Substitutions in an antibody Fv against a bacterial PTS EIIB domain

The target is the PTS EIIB type-1 domain of the glucose-specific EIIBCA component from Corynebacterium glutamicum.

Target sequence: MASKLTTTSQHILENLGGPDNITSMTHCATRLRFQVKDQSIVDQQEIDSDPSVLGVVPQGSTGMQVVMGGSVANYYQEILKLDGMKHFA

Starting Fv, with each chain numbered sequentially: VH: EVQLLESGGGLVQPGGSLRLSCAASGFTFSRYRMSWVRQAPGKGLEWVSSIRAGGGSTYYADSVKGRFTISRDNSKNTLYLQMNSLRAEDTAVYYCARNTSGSDLSPSYFGVWGQGTTVTVSS VL: QAVLTQPASLSASPGASASLTCTLRSGLNVGDYHIYWYQQKPGSPPQYLLRYRSDSKKQQGSGVPSRFSGSKDASANAGILLISGLQSEDEADYYCMIKDYGLYVFGGGTKLTVL

Predicted structure:
Amino acid sequence: MASKLTTTSQHILENLGGPDNITSMTHCATRLRFQVKDQSIVDQQEIDSDPSVLGVVPQGSTGMQVVMGGSVANYYQEILKLDGMKHFA
Amino acid sequence: EVQLLESGGGLVQPGGSLRLSCAASGFTFSRYRMSWVRQAPGKGLEWVSSIRAGGGSTYYADSVKGRFTISRDNSKNTLYLQMNSLRAEDTAVYYCARNTSGSDLSPSYFGVWGQGTTVTVSS
Amino acid sequence: QAVLTQPASLSASPGASASLTCTLRSGLNVGDYHIYWYQQKPGSPPQYLLRYRSDSKKQQGSGVPSRFSGSKDASANAGILLISGLQSEDEADYYCMIKDYGLYVFGGGTKLTVL
């Protein structure tokens, strides 16, 4: 049975276009910070509709920030555990 | 002009199969999440299935999971719904609907609909 | 238990206002969701009206008159579609919808009669 932390993390990754679309992942105090191969396949509205997501902000032609607030480090660590994401650790 | 045109509906017996198609034109089909939504006679709307622009992730309502398969062919601008093990409760008008795109500045959820294709499942 | 509950019908007079409610089941908090609204006239597919999560996170559909607006009643765990200045053309079925991890759930719809 997946937790809300895990479910939201999976939902974010899927709607970013999956691990193959991610070129880097970091975070700041409140935001997950992604670089993606193809920004046009990111479903920003699907991510923004998640109850735990406060906002989605594209940056330039390849950047995508997901605003999580104070719990961002928990989501960062959870995403690193997902299939195809462990090498970003 | 943005258009969606469904086809493939018809009369089928319980347990049978049908394949619906939705031809898209007037927009960059490959960039949009697409959905099927159905409406039984005299009833409300029921979301059936969605597929991401890249085709990697598919989503299904519990009522159709395991029986229906959504797919797309971006080279033909066509969305599909393979419906197997049909039941009487699947009788409905099936709408193709355009959902969201990451490149759309003001995306509308189910903002473009076809006119629907009718599926009747009856002995 | 239905995820979203809407009253089956509602009547209001021309020029008046109608408040259409969309109640989330227990276990869901209306504050967490965008509530999407659609209008459907007989013989036609639905049309997107608007979405509302908060005053800072809302969107009016293209061409939708400003007399249509969204809000929430937290104490009732409900989204609200307000239609002010009712016109006869507003007579239609109205559906709410929420999104949950790539899934979409519609309410049962409200038939609005303008008389």

Every structure and effect described here is a computed prediction, and none rests on a binding measurement.

The starting Fv is the first reference. Against it, heavy-chain R52Y with light-chain K99T/Y101E has far lower predicted affinity. In the reference, R52 and K99 form salt bridges with target D43 and E46, respectively, while Y101 lies against target T7, H11 and D50. A more negative binder may suit this acidic surface poorly, but the mutant has no reliable pose from which to judge.

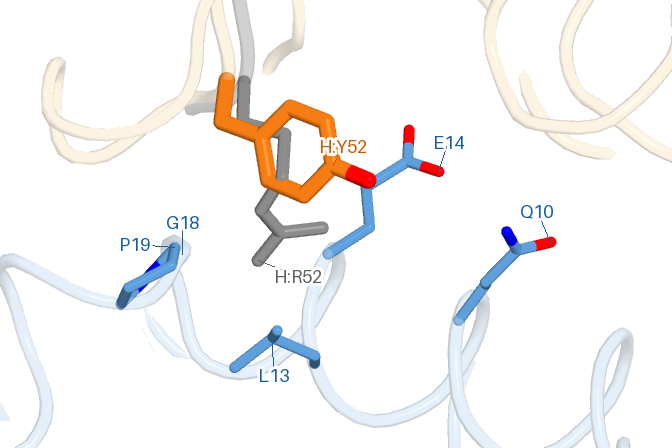
Heavy-chain R52Y near target L13 and E14, with the reference overlaid on the mutant pose; close-ups show old side chains in gray, new ones in orange and target residues in blue. Dashes in these pictures mark polar contacts in a single prediction; the text goes by what most predictions agree on, which may be fewer bonds.

Heavy-chain R33D/R52N with light-chain D32I underperforms badly in silico. R33 normally hydrogen-bonds to target N15 and pairs with target D43 and E46. An aspartate here would plausibly repel both carboxylates, although the new binding geometry is uncertain.

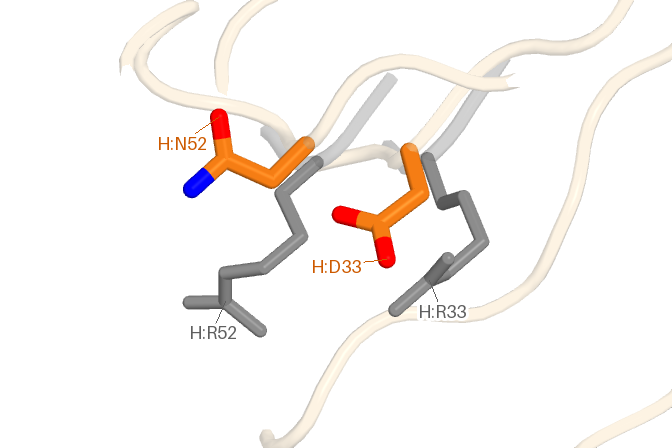
Heavy-chain R52N and R33D, with the reference overlaid on the mutant pose.

Heavy-chain R52I/T100Q/Y109N is expected to reduce affinity greatly. It removes an arginine that bonds to the backbone of target E14 and I41, and replaces two residues resting on target Q45. The mutant cannot be placed with confidence, so the cause remains open.

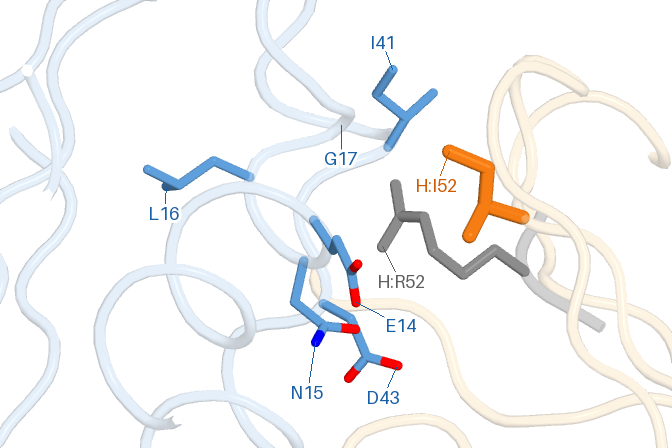
Heavy-chain R52I beside target E14, N15, I41 and D43.

For heavy-chain G102T with light-chain R51N/Y104K, predicted affinity is much lower. In the reference, G102 makes a main-chain hydrogen bond with target V42, and Y104 bonds to target E46. Threonine may crowd the close approach that glycine allows, though no dependable model shows this.

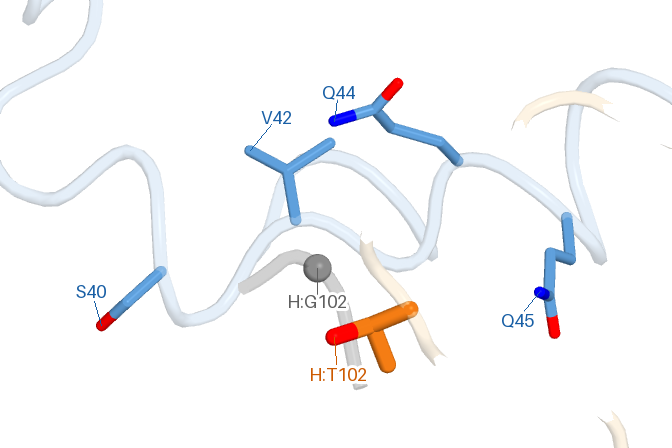
Heavy-chain G102T near target S40, V42 and Q44.

Heavy-chain P107Y with light-chain R51L/R53H underperforms by a wide margin in silico. R53 reaches the backbone of target D48, P51 and V53, a span that the shorter histidine probably cannot cover. The other substitutions alter residues near target Q45, and the mutant's contacts are unresolved.

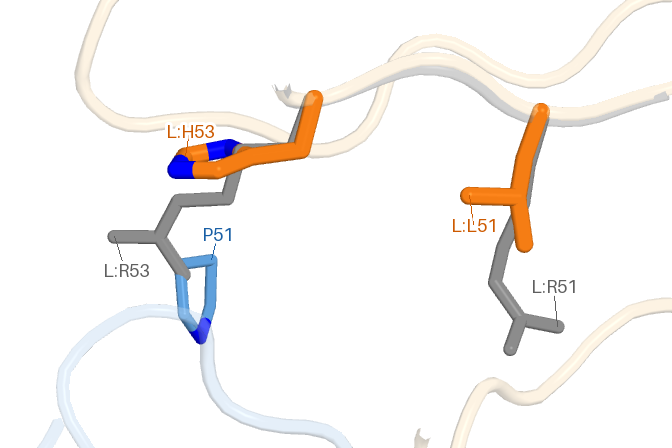
Light-chain R53H and R51L with target P51, the reference overlaid on the mutant pose.

Heavy-chain L105Q/Y109I with light-chain H34Y is expected to enhance affinity and becomes the reference. In CDR-L1, Y34 retains the histidine's hydrogen bond to target D48 and adds packing against target D48 and S49. Nearby, light-chain Y36 gains a bond to target Q45. These gains may outweigh the loss of Y109's bonds to the backbone of target Q45 and E46, although no substitution is tested alone. Heavy-chain position 105 has no persistent contact in either model.

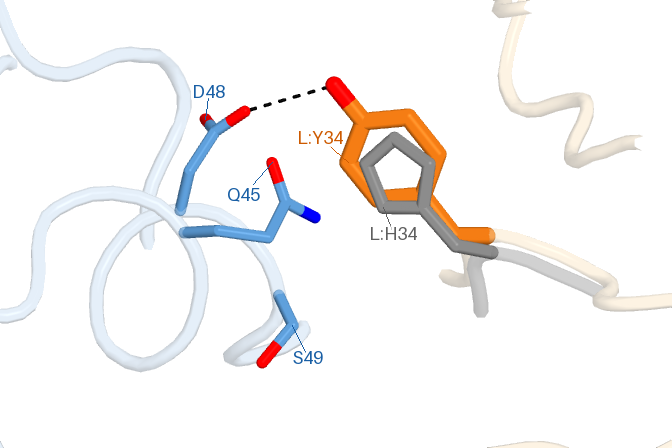
Light-chain H34Y beside target Q45, D48 and S49.

Heavy-chain A53H/S101G with light-chain L103V leaves predicted affinity essentially unchanged, so the reference stays. Unlike alanine, H53 reaches target I41, packing against it and bonding to its backbone. G101 only grazes the target, and V103 makes no lasting contact. Heavy-chain R31 loses its bond to target S40, which may offset the gains.

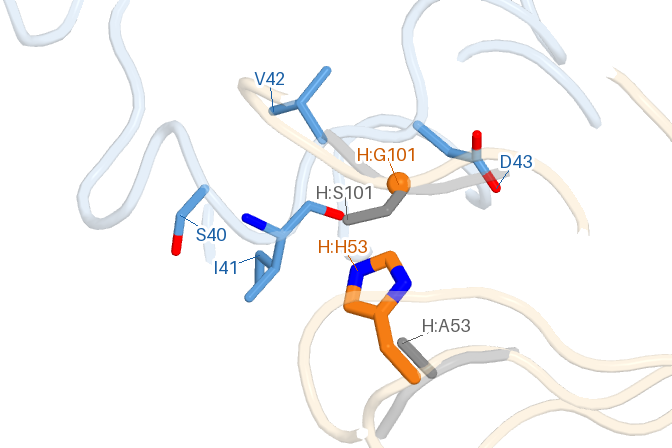
Heavy-chain A53H and S101G alongside target S40 to D43.

Heavy-chain A53H/S103G with light-chain L28I outperforms the reference in silico and replaces it. Where S103 merely brushed target S40, G103 forms main-chain hydrogen bonds with target S40 and V42. H53 again meets target I41, and I28 has no stable contact. Since the previous mutant also carries A53H, a reasonable inference is that glycine helps CDR-H3 fit the target backbone, though the substitutions are not separated.

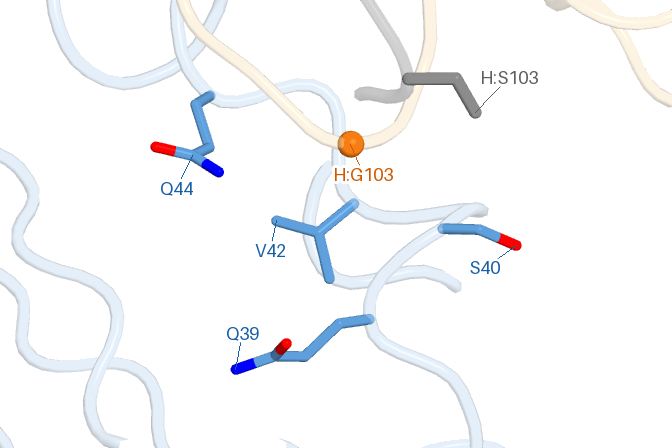
Heavy-chain S103G near target Q39, S40, V42 and Q44.

With heavy-chain R31L/T100Y/Q105Y, predicted affinity falls sharply. The original side chains hydrogen-bond to target S40, D43 and Q44, respectively. Two aromatic rings may be too bulky for this part of CDR-H3, but their placement is uncertain.

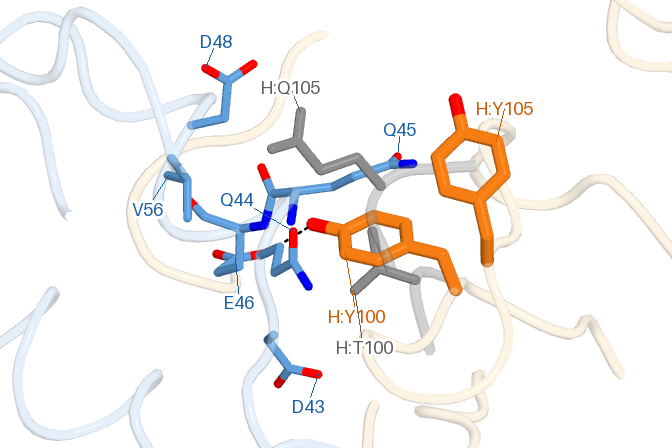
Heavy-chain T100Y and Q105Y near target D43, Q44 and Q45.

Heavy-chain R52Y with light-chain Y34Q/Y101F is expected to reduce affinity severely. In the reference, R52 bonds to target N15, Y34 covers target D48 and S49, and Y101 bonds to target S52. Glutamine lacks tyrosine's ring and phenylalanine its hydroxyl, but without a trustworthy pose neither change can be singled out.

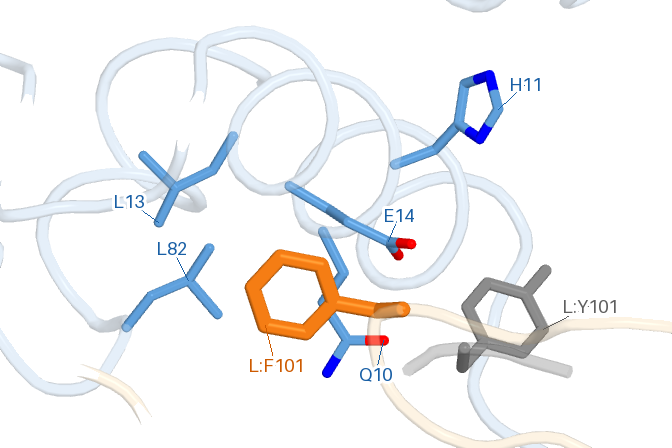
Light-chain Y101F with target Q10, H11 and E14, the reference overlaid on the mutant pose.

Light-chain Y33I/Y36E/R53W strongly underperforms in silico. It replaces a ring lying on target P51, a hydrogen-bond partner of target Q45, and the arginine that holds the target backbone. No clear binding mode emerges, though adding an acid and removing a base near target D48 is likely to be unfavorable.

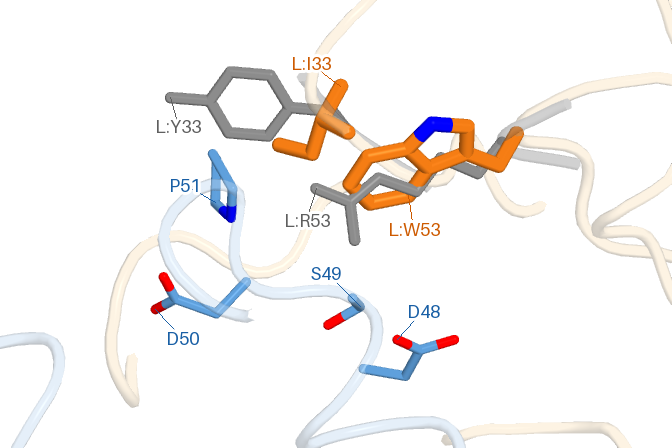
Light-chain R53W and Y33I with target D48 to P51, the reference overlaid on the mutant pose.

Heavy-chain Q105L/P107T with light-chain Y101D performs about as well as the reference in silico and is not retained. L105 still touches target Q44 but loses the hydrogen bond, and T107 remains peripheral. D101 gives up contacts with target K4, P51 and S52 and sits near the like charge of target D50. Its new bonds to target T8 and H11 may compensate.

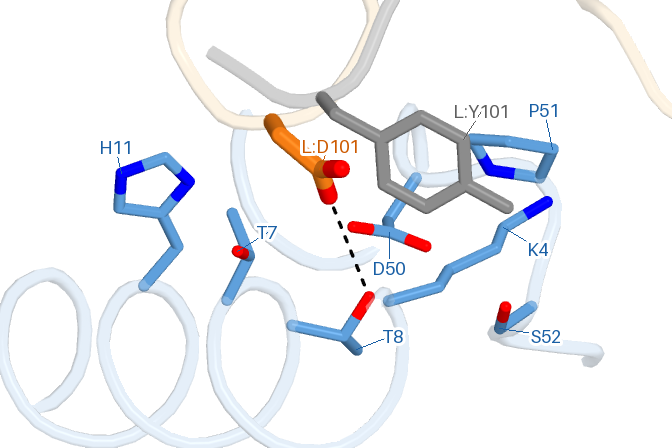
Light-chain Y101D among target T7, T8, H11 and D50.

Predicted affinity is far lower for heavy-chain R33Y/S57H/G102Y. Tyrosine cannot reproduce R33's salt bridges to target D43 and E46, and a ring replacing G102 may not fit beside target S40 and V42. Both explanations are tentative because the complex is poorly defined.

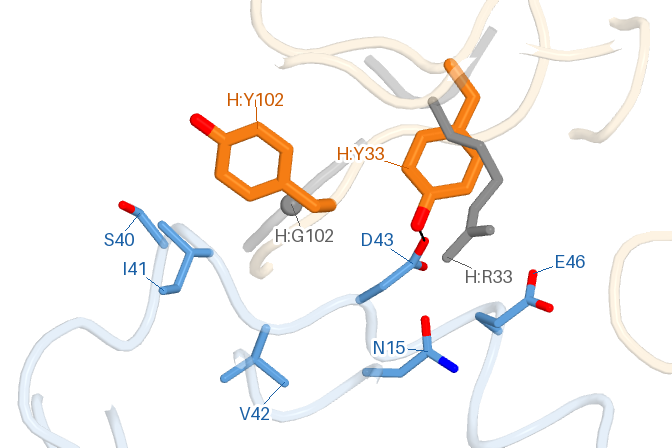
Heavy-chain R33Y and G102Y near target N15, V42, D43 and E46.

Heavy-chain G103P/Q105E with light-chain K99L has slightly higher predicted affinity and is carried forward. L99 keeps the lysine's packing against target E46 and S49 without its salt bridge or hydrogen bonds. P103 trades main-chain bonds for packing on target S40, and E105 lets go of target Q44. These losses do not explain a gain, but new interactions may balance them: heavy-chain N99 bonds to target E46, and heavy-chain R52 pairs with target D43.

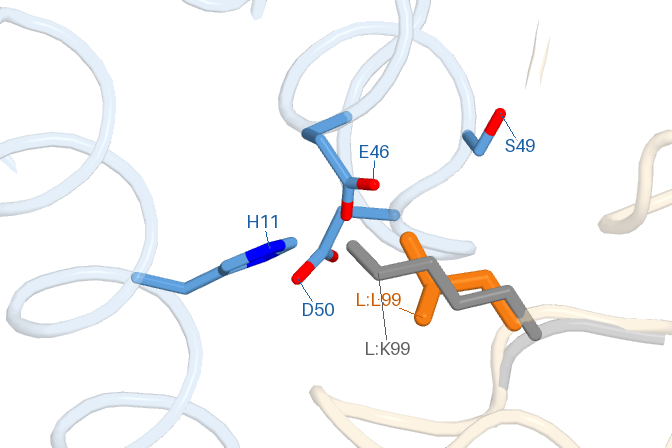
Light-chain K99L beside target H11, E46 and S49.

Heavy-chain R33L/S101F with light-chain Y101M underperforms heavily in silico. L33 scarcely reaches target N15 and E46, and the arginine's hydrogen bond and salt bridges are gone. F101 adds packing against target D43, while M101 retains only target K4 among the tyrosine's partners. The result again suggests that the target's acids favor a positive charge at heavy-chain position 33.

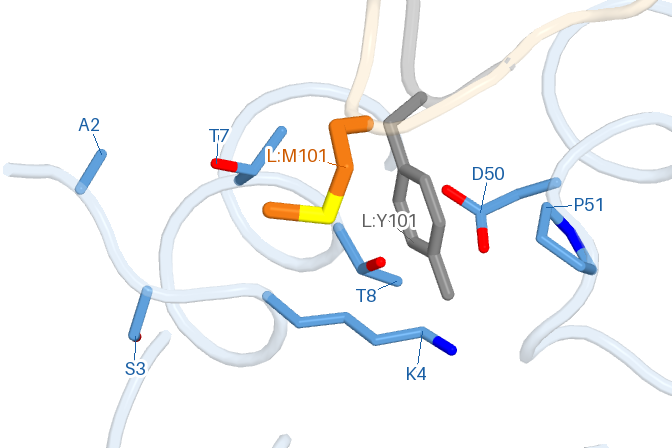
Light-chain Y101M near target K4, T7 and P51.

Heavy-chain R52S/H53A/P103G is expected to enhance affinity slightly, making it the new reference. The small CDR-H2 residues give up contacts with target E14, N15, I41 and D43. Meanwhile, G103 recovers its main-chain bond with target S40, heavy-chain T100 bonds to target D43, and light-chain R53 gains a salt bridge to target D48. Despite its extensive contacts, R52 is dispensable in this background, so its loss alone is a doubtful explanation for the earlier declines.

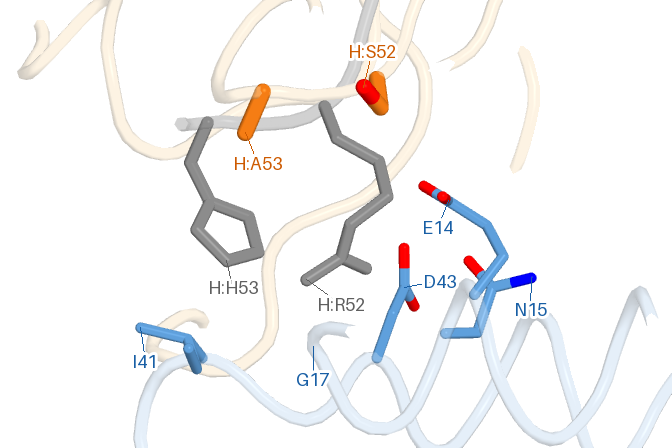
Heavy-chain R52S and H53A near target E14, N15, I41 and D43.

Heavy-chain I109H with light-chain D32M/Y33N gives much lower predicted affinity. D32 and Y33 both rest against target P51, whereas I109 only skims target E46 and S49. Disturbed packing around the proline is a possible cause, but the mutant's pose is too uncertain to confirm it.

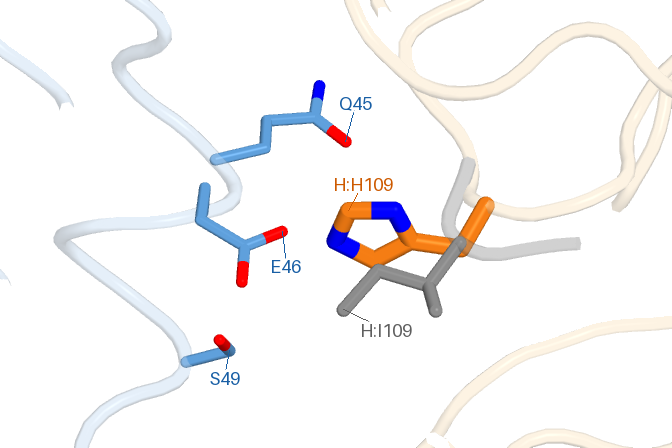
Heavy-chain I109H near target Q45, E46 and S49.

The best design overall carries heavy-chain R52S/S103G/L105E/Y109I and light-chain L28I/H34Y/K99L. Its predicted affinity is far higher than that of the starting Fv, and its interface is modelled with confidence.

Final sequence: VH: EVQLLESGGGLVQPGGSLRLSCAASGFTFSRYRMSWVRQAPGKGLEWVSSISAGGGSTYYADSVKGRFTISRDNSKNTLYLQMNSLRAEDTAVYYCARNTSGGDESPSIFGVWGQGTTVTVSS VL: QAVLTQPASLSASPGASASLTCTLRSGINVGDYYIYWYQQKPGSPPQYLLRYRSDSKKQQGSGVPSRFSGSKDASANAGILLISGLQSEDEADYYCMILDYGLYVFGGGTKLTVL

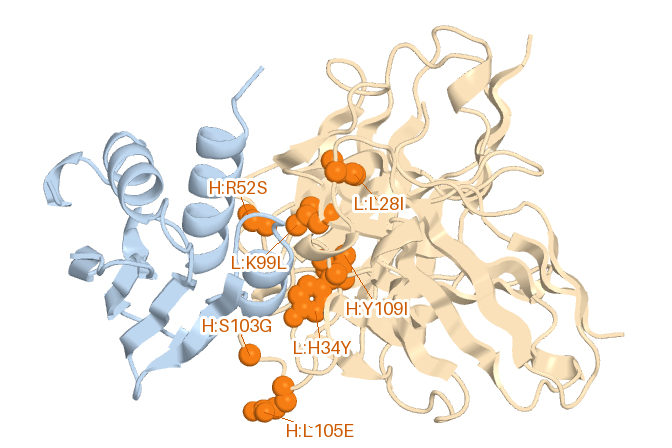
The final complex, with the target in pale blue, the Fv in pale orange and side chains that differ from the start as orange spheres.

The predictions favor a binder that meets this target's acidic surface with well-placed basic residues and tyrosines. Heavy-chain R33 pairs with target E46, while light-chain R53 and K57 pair with target D48 and bond to the nearby backbone. Light-chain Y34, Y36 and Y104 supply hydrogen bonds across target Q45, E46, D48 and S49, and light-chain D32, Y33 and Y101 surround target P51. In CDR-H3, small residues appear to suit the target's S40 to D43 stretch: threonine at 100 and glycine at 102 and 103, with proline also tolerated at 103.

Some contacts can be exchanged, since serine at heavy-chain 52, leucine at light-chain 99 and aspartate at light-chain 101 are each accommodated in the models. The predictions disfavor combinations that remove heavy-chain R33 or light-chain R53, enlarge heavy-chain T100 or G102, or strip the aromatic rings from CDR-L1. Because every mutant combines several substitutions, each single-position preference remains an inference.